# Side-chain swaps in a minibinder against a putative GAF sensor protein

The target was a putative GAF sensor protein from Actinoplanes.

Target sequence: MNTITTTELFSRLGQPARIQQIARYDVFDSTLQAQLDALSARTADLLGTPVSMVSVVLDSSQFIIGQHGVPGWMAEVQGTPAEWALCSHTVLAGEPYCIADGTVDPVHADNPLFAMAPIRSYAGVPLTDDSGHVLGAHCVIDVVPRTFTDADIATLTTGATEAMRLLTEHRTRPHPAG

Starting binder: MIKPHGKAFEKLLRLLKEFSRLQRERIYAIMARHFFPNASGEIRERIEREIERLQRLADEVWRKIRQ

All structures and outcomes described here are computed predictions that have not been checked by measurement.

## Step 1: R26K+Y28F

In terms of predicted binding, R26K+Y28F was a setback from the starting design. Both swaps lay in the binder's first helix. Lys26 kept the salt bridge that Arg26 had made with target Asp59, and the new phenylalanine rested on target Phe28 as the tyrosine had. These contacts did not explain the loss, and the pair was dropped.

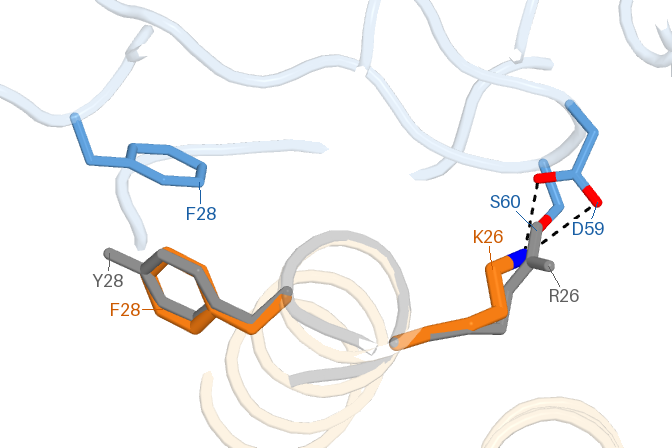
R26K+Y28F beside target Phe28, Asp59 and Ser60, with old side chains in gray, new ones in orange and target residues in blue. The close-ups each come from a single predicted structure, whose polar contacts are dashed; a bond that most other predictions lack is treated as absent in the text.

## Step 2: L16H+Y28M

Carrying L16H+Y28M, the binder was predicted to attach less firmly than the starting design. In the first helix, Leu16 had nestled against target Val77, Pro81 and Trp84, and Tyr28 against target Phe28. The variant could not be placed reliably, so its contacts were unknown. A polar histidine may suit that greasy patch poorly, though the methionine could also have contributed.

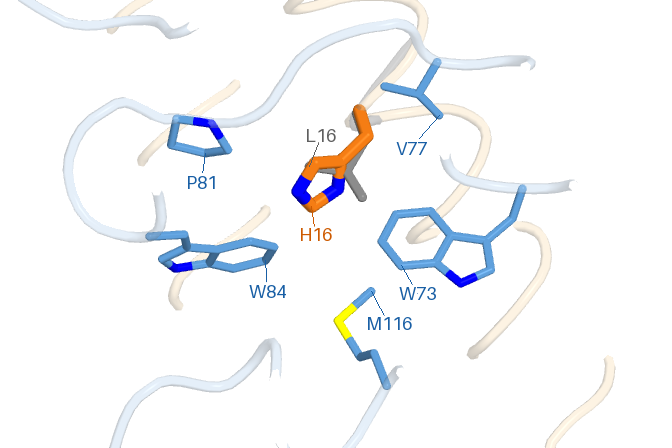
L16H, with the variant overlaid on the earlier pose, among target Trp73, Val77, Pro81, Trp84 and Met116.

## Step 3: R66A

R66A reduced the modelled affinity of the complex. Arg66, near the end of the binder's second helix, had only grazed target Thr6, and alanine made no lasting contact. At the other end of the chain, binder Met1 lost its contact with target Ala115. The arginine may have mattered indirectly, since its own contact offered little explanation.

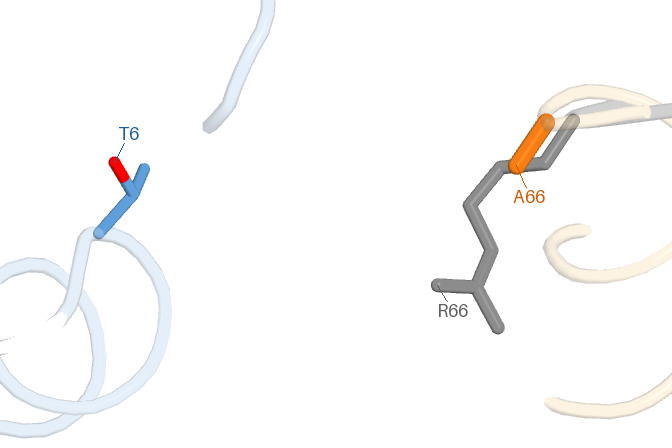
R66A shown with target Thr6.

## Step 4: R26M

For predicted binding, R26M was a large step backward from the starting design. Binder Arg26 had paired with the negatively charged target Asp59, and with methionine there, no dependable binding arrangement emerged. Methionine is long but uncharged and cannot form a salt bridge. Because this swap came alone, it suggested that the charge pairing helped anchor the first helix.

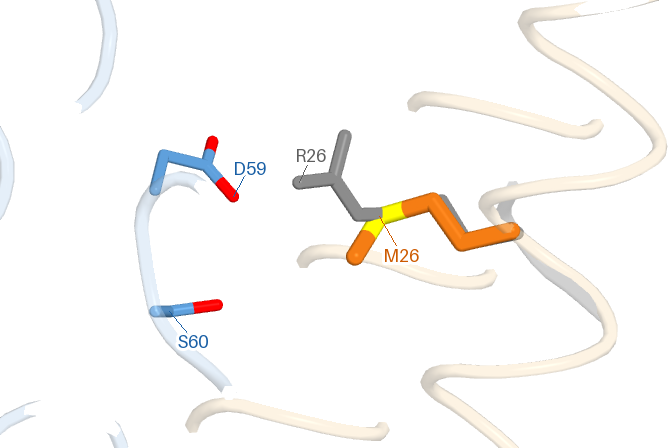
R26M near target Asp59 and Ser60, with the variant superimposed on the earlier pose.

## Step 5: F19L+M31L

With F19L+M31L, the binder was expected to hold on far less firmly. Along its first helix, Phe19 had lain against target Ser61 and Pro81, and Met31 against target Ala23. The variant's position on the target was uncertain. Leucine is hydrophobic too, but lacks both the flat ring of phenylalanine and the flexible reach of methionine, so shape may have mattered at either site.

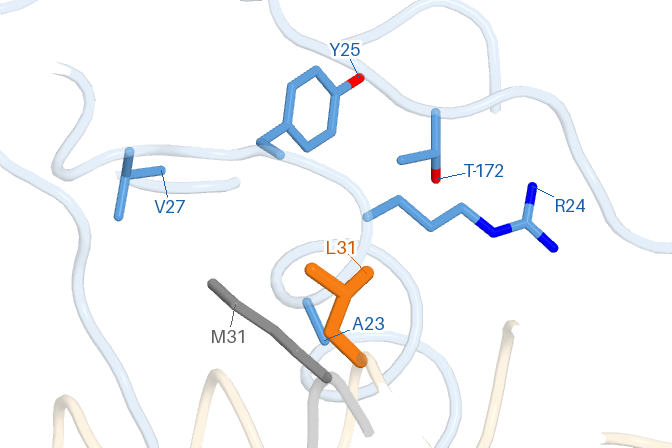
M31L with target Ala23, Arg24, Tyr25, Val27 and Thr172.

## Step 6: I65F

In the modelled complex, I65F was roughly affinity-neutral. Isoleucine and phenylalanine at this second-helix position both leaned on target Trp84. Elsewhere, binder Phe19 gained contact with target Thr80, and binder Ser20 met target Gly79 and hydrogen-bonded to its backbone, while binder Leu16 lost target Pro81. The larger ring brought no clear advantage, and the starting design remained the best so far.

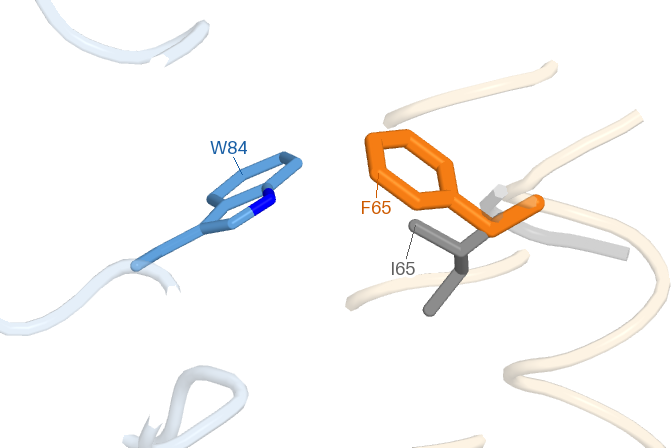
I65F next to target Trp84.

## Step 7: L13S

Predicted binding with L13S fell far behind that of the starting design. Leu13, in the binder's first helix, had pressed against target Trp73, whereas the serine variant found no well-defined placement. A small polar side chain cannot cover an indole ring as leucine does, so lost hydrophobic packing was a likely cause. Serine's weaker tendency to form helices may have added to it.

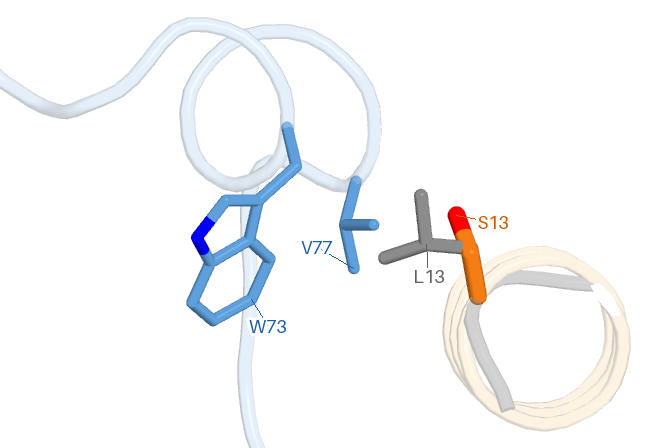
L13S beside target Trp73 and Val77, with the variant overlaid on the earlier pose.

## Step 8: S20A+N38L

Carrying S20A+N38L, the binder was predicted to attach much more weakly. Its first-helix Ser20 had only brushed target Phe63, Val77 and Gly79, and its loop residue Asn38 had skimmed target Ala177 and Gly178. No trustworthy arrangement was found for the variant. Such light contacts did not account for so large a loss, and neither swap could be singled out.

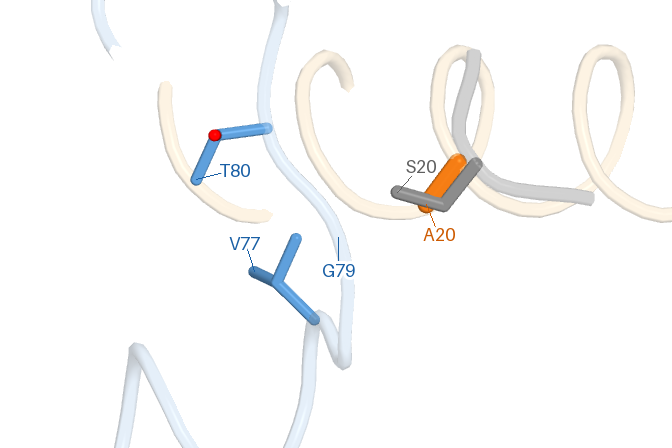
S20A with target Val77, Gly79 and Thr80.

## Step 9: R26K+F36G

R26K+F36G lowered the computed affinity for the target. The binder sat differently: Lys26 just reached target Val77, and the salt bridge from Arg26 to target Asp59 was gone. In the binder's loop, Gly36 made no stable contact where Phe36 had covered target His175. Lysine had kept the bridge in step 1, so removing the ring and loosening the loop may have encouraged the shift.

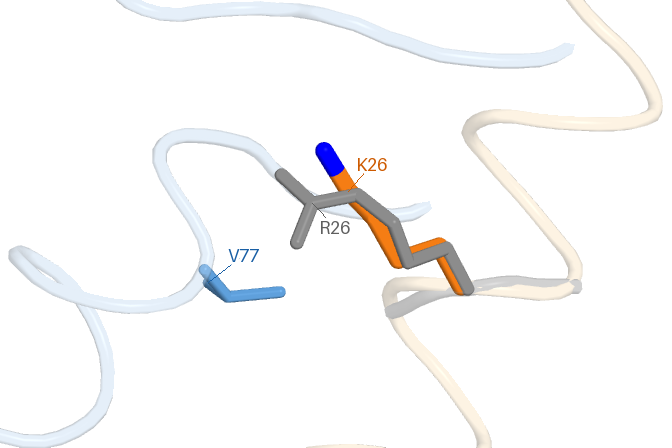
R26K near target Val77, with the old binder superimposed on the new pose.

## Step 10: Q23N+Y28W

In terms of modelled binding, Q23N+Y28W lost ground to the starting design. Binder Gln23, in the first helix, had hydrogen-bonded to target Ser60 and rested against Ser61 and Phe63, while binder Tyr28 had met target Phe28. Asparagine shortened one side chain and tryptophan enlarged the other, but the variant's placement was too uncertain to show what either did.

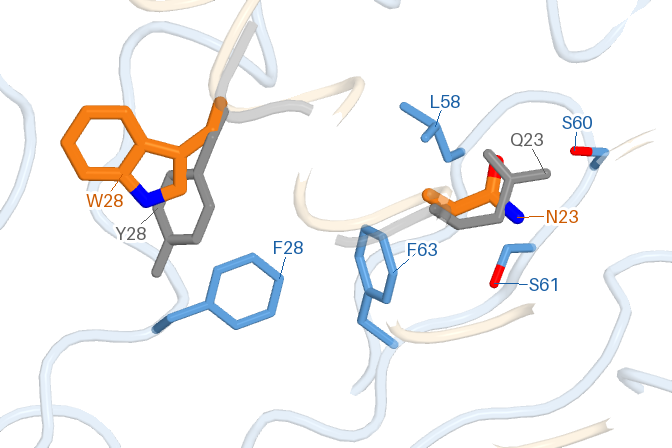
Q23N+Y28W among target Phe28, Leu58, Ser60, Ser61 and Phe63.

## Step 11: L16H+F35E

With L16H+F35E, the binder was expected to grip far less firmly. Histidine again replaced the leucine facing target Val77, Pro81 and Trp84. Binder Phe35, at the end of the first helix, had packed against target His175 and shared a backbone hydrogen bond with it. The new contacts could not be established. Both variants containing His16 had fared poorly, which cast suspicion on it without isolating its effect.

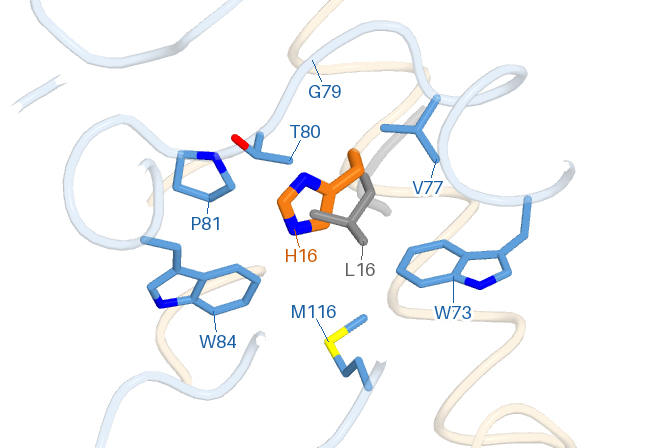
L16H with target Trp73, Val77, Gly79, Thr80, Pro81, Trp84 and Met116.

## Step 12: R33V+R66M

For the complex, R33V+R66M was predicted to be an affinity-reducing change. Binder Arg33 in the first helix and Arg66 in the second had lightly touched target Gln20 and Thr6, respectively, and neither replacement held a contact. Binder Pro37 gained target His175, but binder Met1, Ile30 and His34 lost their respective contacts with target Ala115, Ile19 and Pro174. As in step 3, changing peripheral arginines seemed to disturb packing elsewhere.

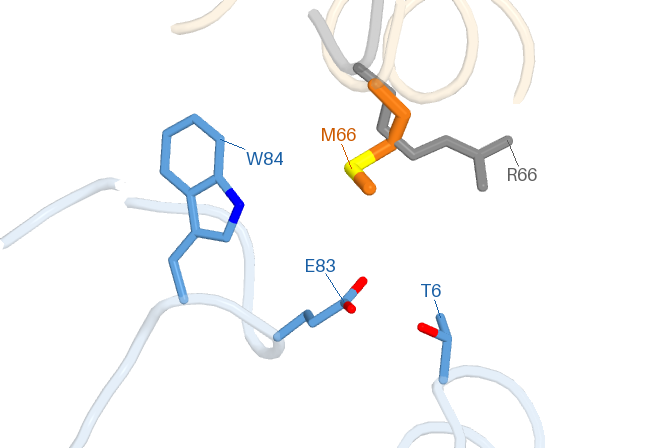
R66M alongside target Thr6, Glu83 and Trp84.

## Step 13: Q23R+F36G

Q23R+F36G was a major setback in predicted binding, leaving the starting design as the best so far. Binder Gln23 had fitted against target Ser60, Ser61 and Phe63, and binder Phe36 against target His175. The variant had no convincing bound position. Arginine may have been too long for the first site, while glycine left no side chain for the second.

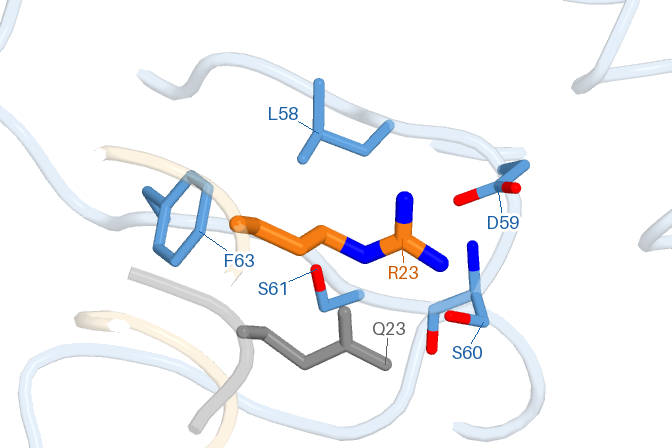
Q23R, with the variant overlaid on the earlier pose, near target Leu58, Asp59, Ser60, Ser61 and Phe63.

## Step 14: F9W+Q23N

Carrying F9W+Q23N, the binder was predicted to attach more firmly, and it became the best design so far. Early in the first helix, Trp9 kept the contact of Phe9 with target Trp73 and also reached Met116. Binder Asn23 stayed against target Ser61 and Phe63 but lacked glutamine's hydrogen bond to Ser60. Binder Trp62 also picked up target Phe10.

Broader hydrophobic coverage by tryptophan was a plausible reason, although neither swap was tested alone. Q23N had now appeared in both a loss and a gain, showing how little a pair reveals about one member.

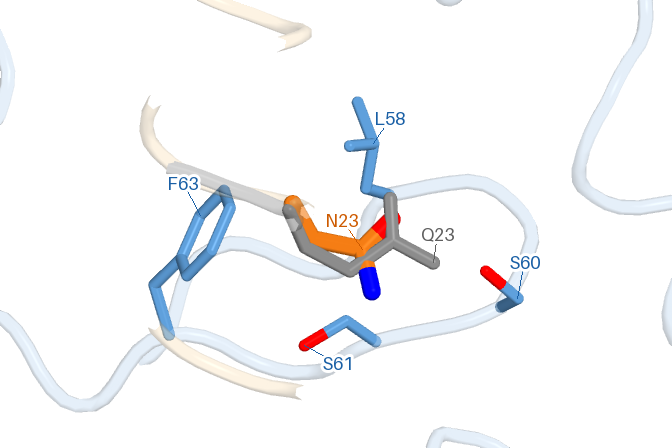
Q23N with target Leu58, Ser60, Ser61 and Phe63.

## Step 15: M31R

Added to F9W+Q23N, M31R enhanced the modelled affinity and was carried forward. Binder Met31, late in the first helix, had simply rested on target Ala23. Arginine kept that contact, extended to target Asp26 and hydrogen-bonded to the backbone of target Ala23, Arg24 and Tyr25. Nearby, binder His34 gained packing against target Ala23 and a hydrogen bond to the backbone of target Gln20.

Arginine probably suited this site because its stem can pack like methionine while its charged tip donates hydrogen bonds to carbonyl oxygens.

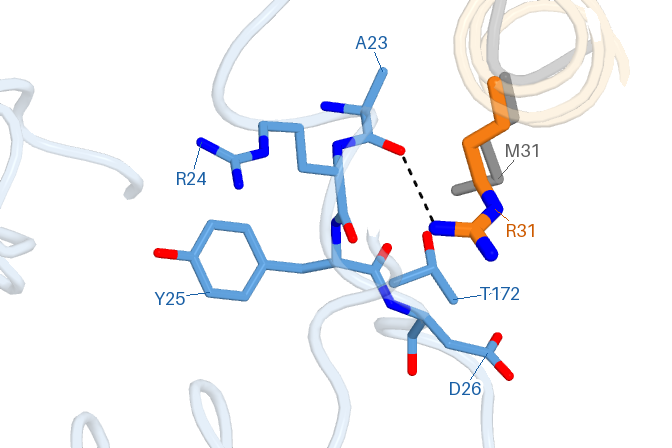
M31R beside target Ala23, Arg24, Tyr25, Asp26 and Thr172.

## Step 16: R31E

In terms of computed binding, R31E was a step backward from the best design so far, and Arg31 stayed. Binder Glu31 only grazed target Ala23, giving up the backbone hydrogen bonds and the contact with target Asp26. A charged glutamate cannot donate hydrogen bonds to carbonyls and would tend to repel aspartate, supporting the inference that this site favors a positive donor.

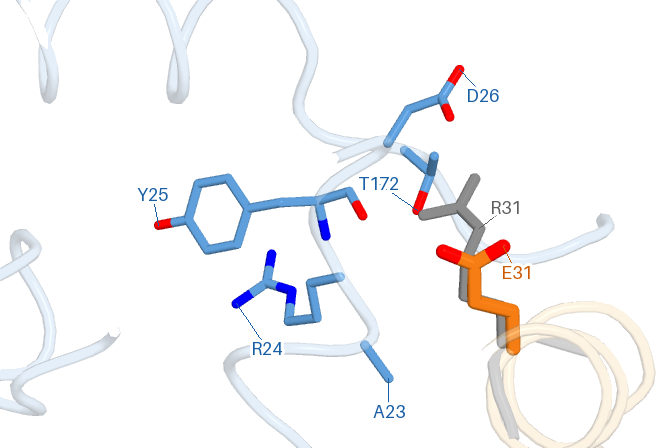
R31E shown with target Ala23, Arg24, Tyr25, Asp26 and Thr172.

## Step 17: I27L+F35R

With I27L+F35R, the binder was expected to hold more firmly than the best design so far, and both first-helix swaps were kept. Leu27 retained isoleucine's contacts with target Phe28, Leu58 and Phe63 but traded Ala23 for Ile22. Binder Phe35 had by now been resting on target Thr172, whereas Arg35 made a backbone-to-backbone hydrogen bond with target His175.

Binder Arg26 added a hydrogen bond to target Ser60, binder Arg31 formed a salt bridge with target Asp26, and binder Ile30 moved from target Ala23 to Ile19. Binder Arg31 and His34 lost their hydrogen bonds to the backbone of target Arg24 and Gln20, respectively. The pair may have seated the helix better, but the credit could not be divided.

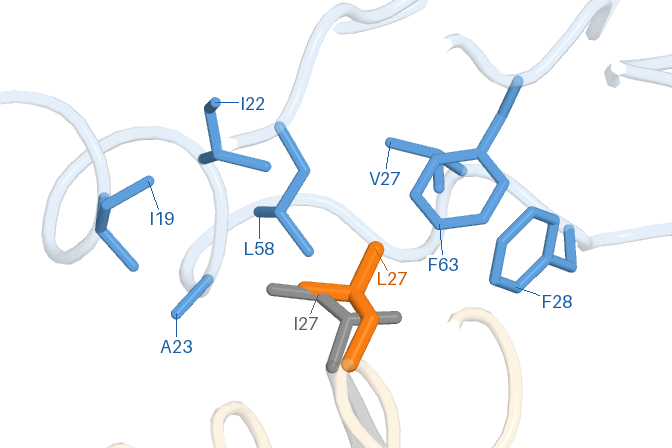
I27L among target Ile19, Ile22, Ala23, Val27, Phe28, Leu58 and Phe63.

## Step 18: I2P+Y28E

I2P+Y28E left the predicted affinity about level with the best design so far and was not adopted. In the binder's opening loop, Pro2 brushed target Met116 where Ile2 had brushed Ala115, and binder Met1 gained target Trp84 and Pro112. Binder Glu28 still lay against target Phe28, as tyrosine had, but brought its negative charge close to target Asp26. The added packing may have offset that repulsion.

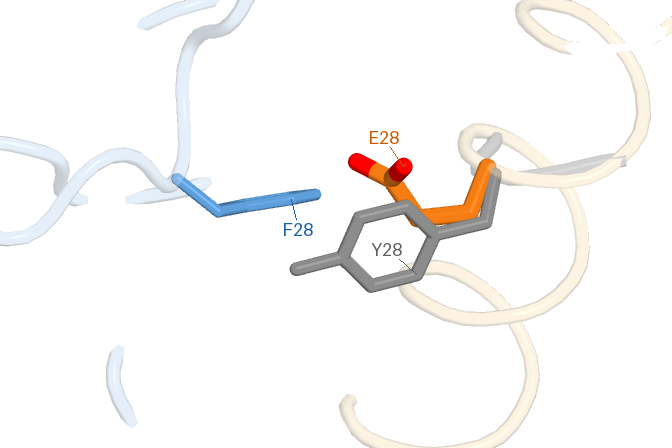
Y28E next to target Phe28.

## The final design

The best design overall came from step 17 and carried F9W+Q23N+I27L+M31R+F35R. It was predicted to bind far better than the starting design, with a confidently modelled interface.

Final binder: MIKPHGKAWEKLLRLLKEFSRLNRERLYAIRARHRFPNASGEIRERIEREIERLQRLADEVWRKIRQ

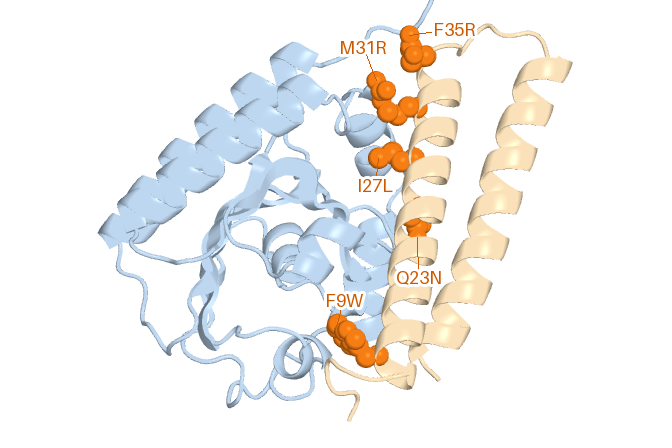
The whole final complex, with the target in pale blue, the binder in pale orange and side chains that differ from the start as orange spheres.

## What this target wants from a binder

The predictions favored a long first helix with a hydrophobic face. Binder Trp9, Leu12, Leu13, Leu16 and Phe19 covered the target patch formed by Trp73, Val77, Pro81, Trp84 and Met116, supported by Trp62 and Ile65 from the binder's second helix. Position 65 also accepted phenylalanine. Binder Leu27 served another hydrophobic patch around target Phe28, Leu58 and Phe63.

Positive side chains were favored opposite the target's acids: binder Lys17 at Glu76, Arg26 at Asp59, and Arg31 at Asp26 and the neighboring backbone. Single swaps supported the two arginines, while Lys17 went untested. A compact amide fitted binder position 23, where asparagine hydrogen-bonded to target Ser60 in the final model. Binder residues 35 to 38 held the target's tail, with the Arg35 backbone and the Phe36 ring meeting target His175.

The clearest things to avoid were a small polar residue at binder position 13, loss of the charge at 26 and an acid at 31. Histidine at 16 and glycine at 36 also looked unfavorable, though only in paired swaps. The predictions favored keeping binder Arg66 as well, so a light contact was no guarantee that a residue could be replaced freely.